Editing an antibody Fv against a Peptoniphilus nitroreductase family protein

The target was a nitroreductase family protein from Peptoniphilus, possibly one domain of it: MEINNFETLENYGVFDVFSSVRYAPSHKNFQPWRFVLKGSEVHAYMVKSDEDSRSLIDMGVILFYMEEMLKTMGIEKKWTIDLKDDGKYYYIGSFTL

The starting Fv, with its heavy chain (HC) and light chain (LC) each numbered sequentially: VH: EVQLLESGGDLIQPGGSLRLSCAASGVTFSNYAMSWVRQAPGKGLEWVSIILSFGVTNYADSVKGRFTISRDNSKNTLYLQMHSLRAEDTAVYYCARIRFDPGMDVWGKGTTVTVSS VL: DIVMTQSPSFLSASVGDRVTITCRASQGIGKYLAWYQQKPGKAPKLLIQAASKLQSGVPSRFSGSGSGTEFTLTISSLQPEDFATYYCQQHDYLPFTFGQGTKVEIK

Predicted starting complex, target first:
């Protein structure tokens, strides 16, 4: 599991609210989520496995948690879902800060 | 400046109960996962428990069923309720903040729990 | 549980020496490893997270490297204030686990 560049955004503050995301419950503690920061865009990926259907449920839960955490800061953002096969990962979606 | 201060450590007999507190200042406490880590005399560090910002908890096997981590975000306070204490629970107990890239970047100075007959 | 094994457990060194401490994980943890420094009677202090990212305020003589199962903490020129015990910790999966520690003492 890898959450890149979020800590470099102390000036944005919002990424520290996500300190819990990495350790959210998942099927078999699989932690299938990967997040990449590209400029101001947060992109979500899912690790492929023979448990993909259960990992998709975990992705739904974690994307929901992230939206709700932003609401506690007064920020209304929704994930734009755009499911793609991206080689080693499935791409799930993004939002812009 | 972010500061964490533990309290509630004491000398107690086996089978007893204690509640540890960790007061946080200088931080939006509700944004962070928080953890307890302990260190027995002359020994290394042992992770005890975590509570996530949305209230979900996890425990080391050695304390599961006996310890309960909780938080009161309105008071910026983390708790560890300990029951059925054993001699092997004797340690300095630290609370720690977990950042997004999750090293434990802020630690309290510890509170000492001694379990002895 | 992911077992973290440090080597050496004890190291005697002189001021100015280059010091290397190794940490091995029992399974791959990517780069999700932290290094802590602890002086007697004090809480641990985070030095490095994500294998190589130096914490703010930590002197540049400290560096970390590695990924997967093998990681290294290096102190390029040991200073008097660096005599302490050092711990690695994986932060990839719960439960978090620490190495047994490496005590660095004056030769």
């Amino acid at each position: 599991m890898e959450i890149n560049n979020f800590e470099t955004l102390e000036n944005y503050g919002v990424f520290d609210v996500f300190s819990s995301v990495r350790y959210a419950p998942s099927h078999k503690n699989f932690q299938p989520w990967r997040f990449v920061l590209k400029g101001s865009e947060v992109h979500a990926y899912m690790v492929k496995s023979d448990e993909d259907s259960r990992s998709l449920i975990d992705m739904g839960v974690i994307l929901f948690y992230m939206e709700e955490m932003l609401k506690t800061m007064g920020i209304e953002k929704k994930w734009t879902i755009d499911l793609k096969d991206d080689g080693k990962y499935y791409y799930i979606g993004s939002f812009t800060l | 400046e972010v500061q964490l201060l533990e309290s509630g450590g004491d000398l107690i007999q086996p089978g007893g109960s204690l509640r540890l507190s960790c007061a946080a200042s200088g931080v939006t406490f509700s944004n962070y996962a928080m953890s307890w880590v302990r260190q027995a005399p002359g020994k290394g560090l042992e992770w005890v428990s975590i509570i996530l910002s949305f209230g979900v908890t996890n425990y080391a096997d050695s304390v599961k069923g006996r310890f309960t981590i909780s938080r009161d975000n309105s008071k910026n306070t983390l708790y560890l309720q300990m029951h059925s204490l054993r001699a092997e629970d004797t340690a300095v107990y630290y609370c720690a903040r977990i950042r997004f890239d999750p090293g434990m970047d802020v630690w309290g100075k510890g509170t000492t729990v001694t379990v002895s007959s | 549980d992911i077992v973290m094994t440090q080597s050496p457990s004890f190291l005697s060194a002189s001021v100015g020496d280059r010091v290397t401490i190794t940490c091995r994980a029992s399974q791959g943890i990517g780069k999700y490893l932290a290094w802590y420094q602890q002086k007697p009677g004090k809480a641990p202090k985070l030095l490095i997270q994500a294998a190589s990212k130096l914490q703010s305020g930590v002197p540049s003589r400290f560096s970390g490297s590695g990924s997967g199962t093998e990681f290294t903490l290096t102190i390029s020129s040991l200073q008097p204030e660096d005599f302490a015990t050092y711990y690695c910790q994986q932060h990839d999966y719960l439960p978090f686990t620490f190495g047994q520690g490496t005590k660095v003492e004056i030769k």

All structures and binding effects described here were computed, not measured in a laboratory.

Round 1 put methionine in place of LC Phe96. After this edit, the binder was predicted to hold the target more loosely than the starting design did. The phenylalanine had rested against target Tyr23, whereas the variant could not be placed reliably. A flexible chain may be a poor substitute for a flat ring there.

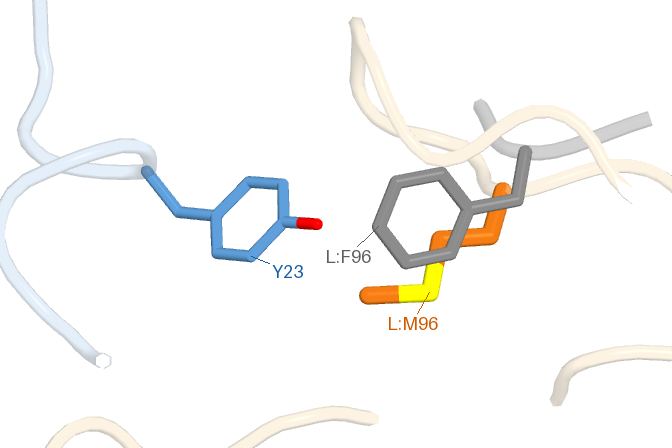
Methionine in place of LC Phe96 near target Tyr23, with the old side chain gray, the new one orange and target residues blue. These views use one predicted model apiece and draw its polar contacts as dashes; some don't hold up in repeat predictions, and the text doesn't count them.

Round 2 tried tyrosine in place of HC Leu52. Against the working design, still the starting Fv, the computed outcome was negative for binding. Leucine had fitted against target Ser20 and Tyr23. The variant's position was uncertain, perhaps because a long, rigid ring needs more room.

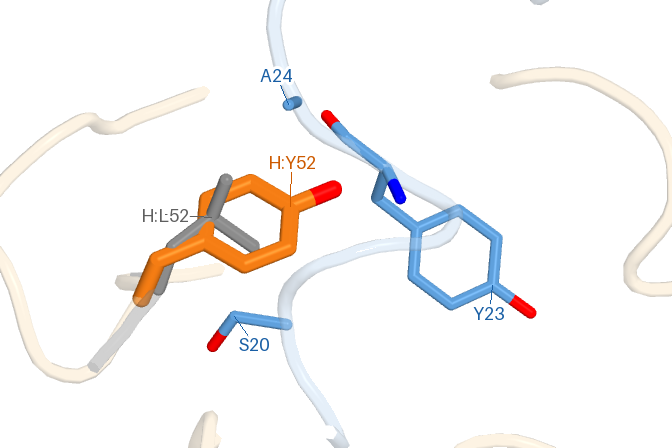
Tyrosine in place of HC Leu52, overlaid on the earlier pose, with target Ser20, Tyr23 and Ala24.

Round 3 introduced tryptophan in place of HC Phe54, in CDR-H2. In this variant, the predicted bond with the target was far stronger. Like phenylalanine, tryptophan lay against target Ser20, Tyr65 and Met69, but it traded Ala24 for Val21. Its broader ring probably covered this largely hydrophobic patch more fully. Nearby, HC Ala33 gained packing and a backbone hydrogen bond with target Ser20, and HC Ile50 met target Tyr23, although HC Asn31 and Pro102 each gave up a contact. This became the working design.

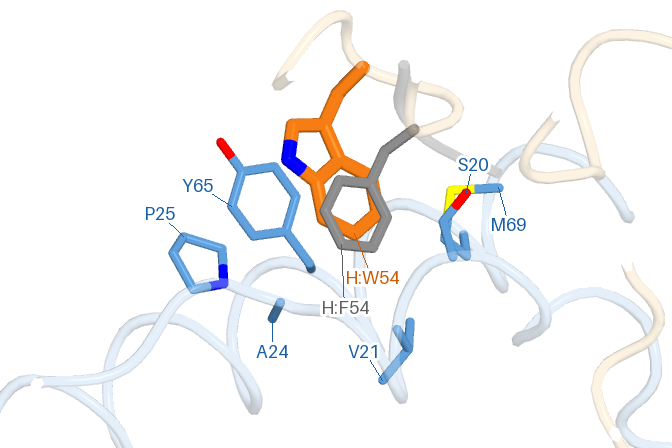
Tryptophan in place of HC Phe54, with target Ser20, Val21, Ala24, Tyr65 and Met69.

Round 4 combined glycine in place of HC Phe100 with aspartate in place of LC His91. The binder came out as likely much looser than the working design. Phe100, in CDR-H3, had nestled among target Phe6, Leu9, Glu10, Phe15, Asp16 and Phe18, while His91 had made a backbone hydrogen bond to target Tyr23. No dependable pose emerged, and this round alone could not separate the two edits.

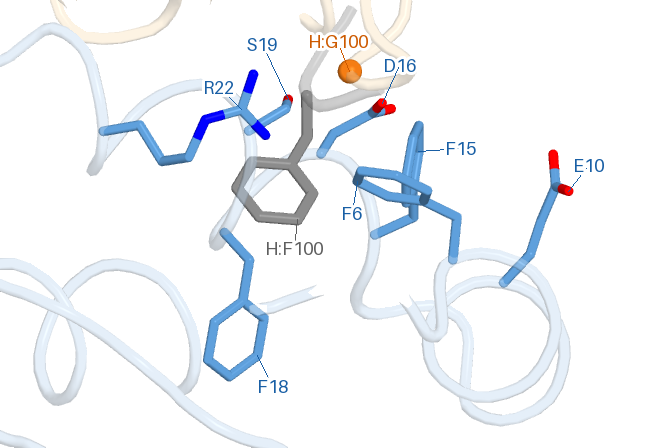
Glycine in place of HC Phe100, with target Phe6, Phe15, Asp16 and Phe18.

Round 5 paired threonine in place of HC Val56 with tryptophan in place of LC Asp92. Following these edits, the modelled complex showed improved binding. Threonine, similar in shape to valine, kept the contact with target Pro25. Tryptophan only grazed target Gln31, losing the backbone hydrogen bond at that position, and LC Leu94 lost one to target Asn29. Meanwhile HC Asp101 escaped a like-charge encounter with target Glu10 and hydrogen-bonded to the backbone of target Asn11. That relief may explain the gain, but neither edit could be credited alone. Both were carried forward.

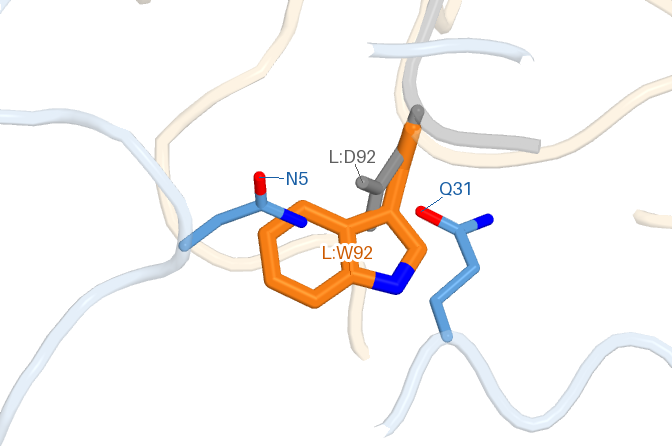
Tryptophan in place of LC Asp92, with target Asn5 and Gln31.

Round 6 tested phenylalanine in place of HC Leu52 together with leucine in place of HC Ile98. Predicted binding under these edits was severely impaired. Leu52 had touched target Ser20 and Tyr23, and Ile98 had formed a backbone hydrogen bond with target Ser19. The variant had no trustworthy pose. Crowding by a ring at 52 would echo round 2, though the other edit may have contributed.

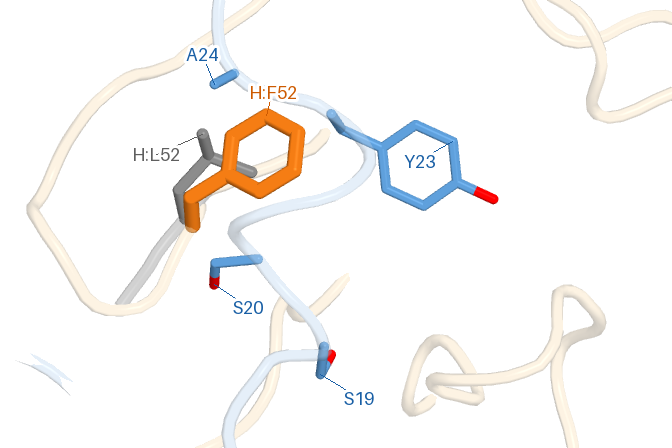
Phenylalanine in place of HC Leu52, overlaid on the earlier pose, with target Ser19, Ser20 and Tyr23.

Round 7 put lysine in place of HC Ser53. After this edit, the binder was expected to grip far more loosely than the working design. Serine had hydrogen-bonded to target Ser20 through both backbone and side chain while touching target Met69. The lysine variant could not be positioned with confidence, suggesting that this snug site had no room for a long, charged residue.

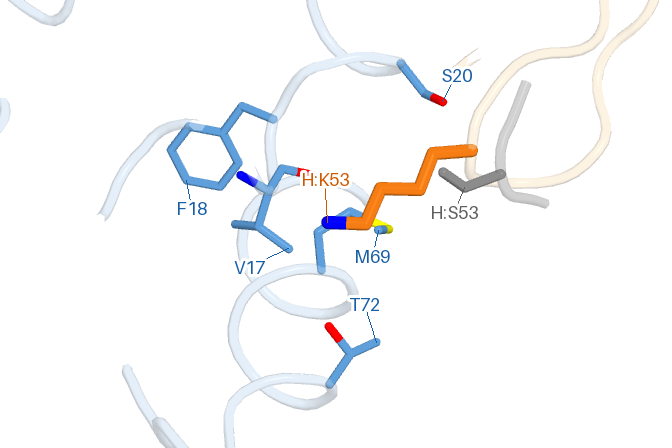
Lysine in place of HC Ser53, overlaid on the earlier pose, with target Ser20, Met69 and Thr72.

Round 8 took glycine in place of HC Phe100 on its own. The computed outcome was strongly negative for binding. With no side chain, glycine merely brushed target Phe6, Phe15 and Phe18, and the backbone hydrogen bonds to target Asp16 and Arg22 disappeared. A new salt bridge between HC Arg99 and target Glu10 did not compensate. The ring appeared to be a hydrophobic anchor.

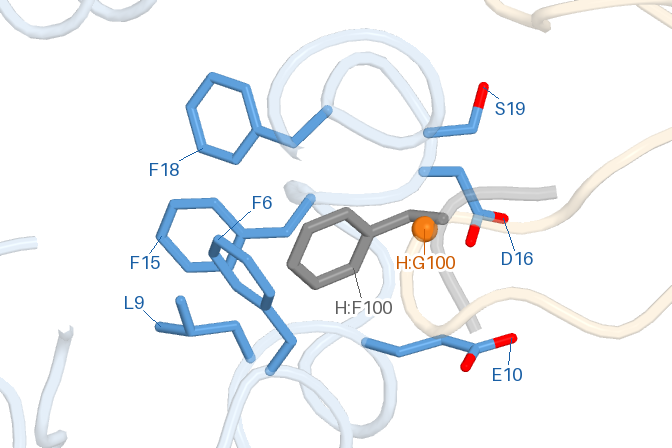
Glycine in place of HC Phe100, with target Phe6, Leu9, Phe15 and Phe18.

Round 9 introduced glutamate in place of LC Leu94. In this variant, the modelled bond with the target was much weaker. Leucine had leaned on target Tyr23, and without it the pose became uncertain. Pressing a charge against an aromatic ring, away from water, was probably costly.

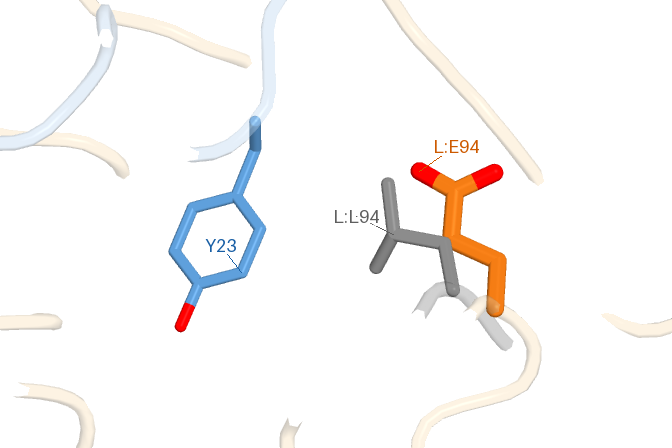
Glutamate in place of LC Leu94, overlaid on the earlier pose, with target Tyr23.

Round 10 tried histidine in place of HC Leu52. The prediction was a far looser binder than the working design. Leucine's fit against target Ser20 and Tyr23 again gave way to an unreliable pose. Every ring tried here, polar or not, had fared poorly, which pointed to shape as the likely problem.

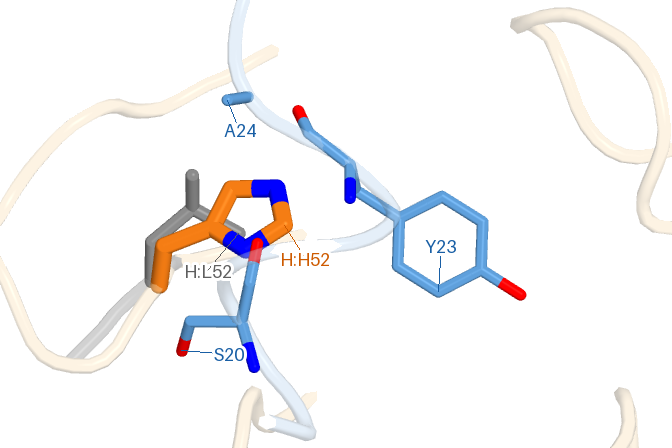
Histidine in place of HC Leu52, overlaid on the earlier pose, with target Ser20, Tyr23 and Ala24.

Round 11 placed phenylalanine in place of HC Tyr32, in CDR-H1. Following this edit, the complex showed sharply impaired binding in the model. The ring still touched target Asp16, but the hydrogen bond to it and the contact with target Ser19 were gone, as was the bond from HC Asp101 to target Asn11. Since the edit removed only a hydroxyl, that group seemed an important partner for the target's aspartate.

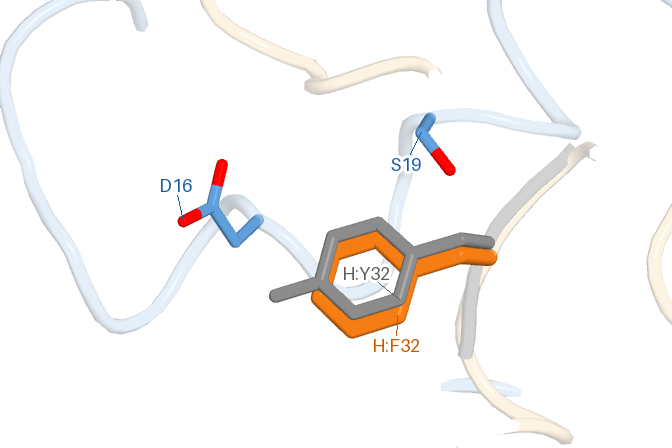
Phenylalanine in place of HC Tyr32, with target Asp16 and Ser19.

Round 12 combined tyrosine in place of LC Leu94 with leucine in place of LC Phe96. Under these edits, computed binding was greatly impaired. Both original CDR-L3 residues had sat against target Tyr23, and both replacements hardly reached it. HC Asp101 also moved back near the like charge of target Glu10. Exchanging the aromatic and aliphatic positions apparently spoiled the fit, though the blame could not be divided.

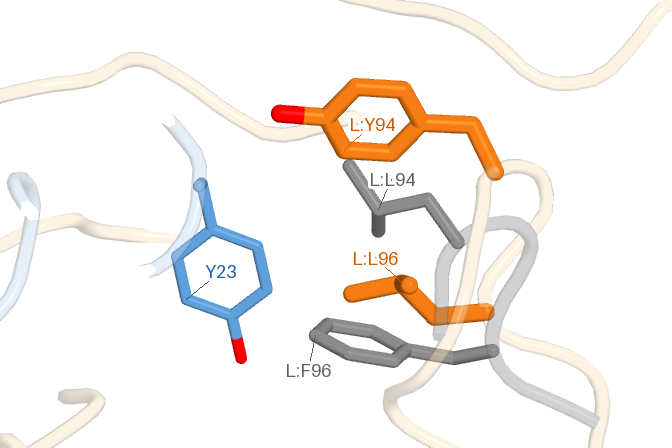
Tyrosine in place of LC Leu94 and leucine in place of LC Phe96, with target Tyr23.

Round 13 took aspartate in place of LC His91 on its own. After this edit, the binder was predicted to hold on more tightly than the working design. The backbone hydrogen bond to target Tyr23 persisted, and HC Tyr32 lost its contact with target Ser19, so the contacts did not explain the gain. The edit was kept. With round 8, it implicated the glycine in the outcome of round 4.

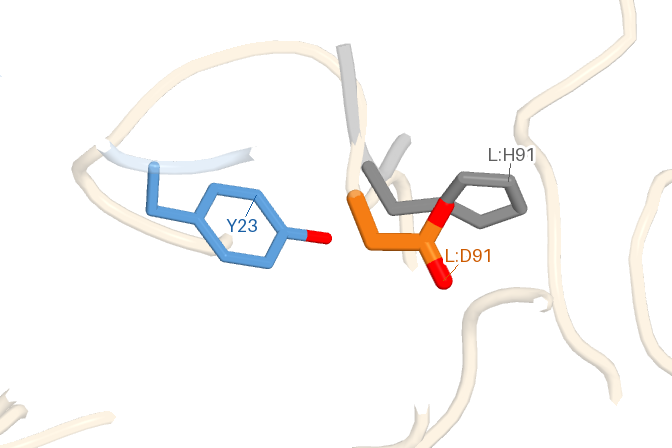
Aspartate in place of LC His91, with target Tyr23.

Round 14 put glycine in place of HC Phe100 in the updated working design. The computed effect on binding was heavily negative. The ring's broad packing shrank to glancing contact with target Phe15, Ser19 and Arg22, and its neighbours HC Arg99 and Pro102 lost packing too. Small gains elsewhere evidently could not replace the anchor.

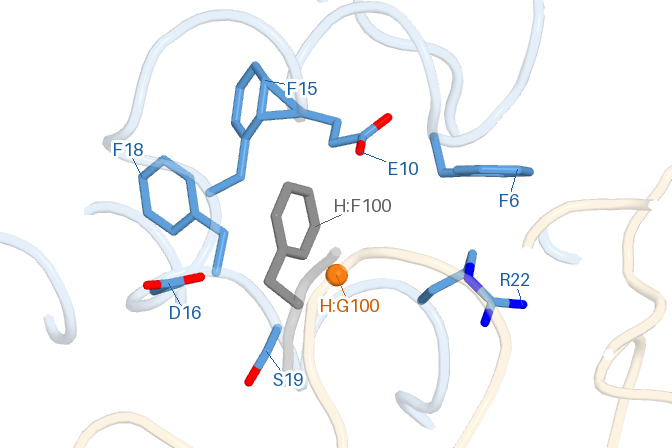
Glycine in place of HC Phe100, with target Phe6, Phe15, Phe18, Ser19 and Arg22.

Round 15 paired glycine in place of HC Phe100 with methionine in place of HC Pro102. In this variant, the bond with the target was predicted to be far weaker. Both original residues had touched target Arg22, and no credible pose remained without them. Methionine did not make up for the missing ring, and its own effect stayed unknown.

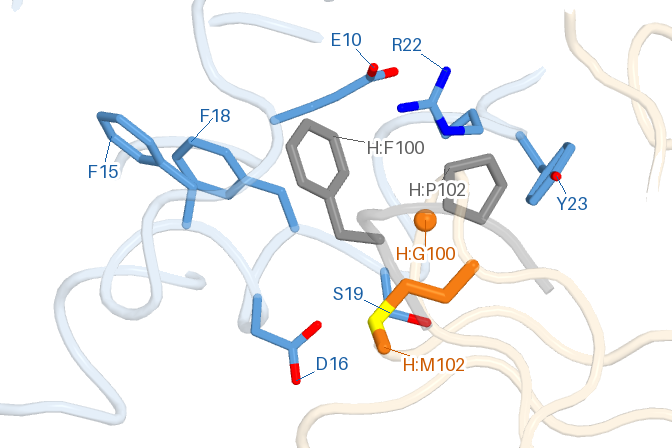
Glycine in place of HC Phe100 and methionine in place of HC Pro102, overlaid on the earlier pose, with target Phe15, Phe18, Arg22 and Tyr23.

The best design came from round 13 and carried HC Trp54, HC Thr56, LC Asp91 and LC Trp92. It had a confidently modelled interface and was predicted to bind far better than the starting Fv.

Its sequence was: VH: EVQLLESGGDLIQPGGSLRLSCAASGVTFSNYAMSWVRQAPGKGLEWVSIILSWGTTNYADSVKGRFTISRDNSKNTLYLQMHSLRAEDTAVYYCARIRFDPGMDVWGKGTTVTVSS VL: DIVMTQSPSFLSASVGDRVTITCRASQGIGKYLAWYQQKPGKAPKLLIQAASKLQSGVPSRFSGSGSGTEFTLTISSLQPEDFATYYCQQDWYLPFTFGQGTKVEIK

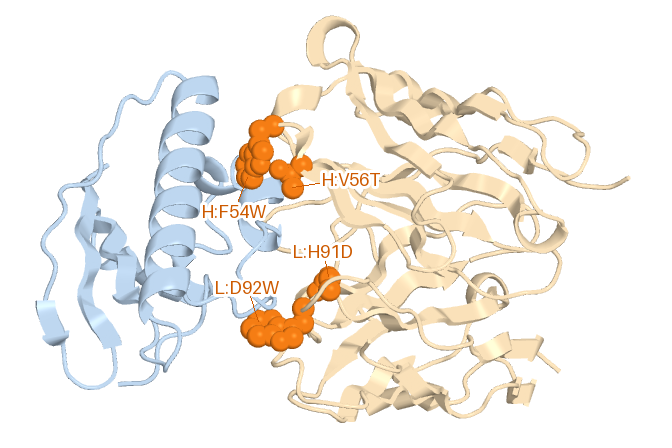
The whole final complex, with the target pale blue, the binder pale orange and side chains that differ from the start as orange spheres.

For this target, the predictions favored two aromatic anchors: HC Phe100 among target Phe6, Leu9, Phe15 and Phe18, and HC Trp54 against target Val21, Tyr65 and Met69. Around target Tyr23, they favored leucines at HC 52 and LC 94 and phenylalanine at LC 96. They also favored a small hydrogen-bonding serine at HC 53 for target Ser20, and the hydroxyl of HC Tyr32 for target Asp16, which also formed a salt bridge with HC Arg99. Aspartate was preferred at LC 91 for unclear reasons, and HC Thr56 and LC Trp92 were supported only as a pair. The predictions argued against stripping the ring from HC 100, adding one at HC 52, removing the hydroxyl at HC 32, or placing long, charged side chains at HC 53 or LC 94.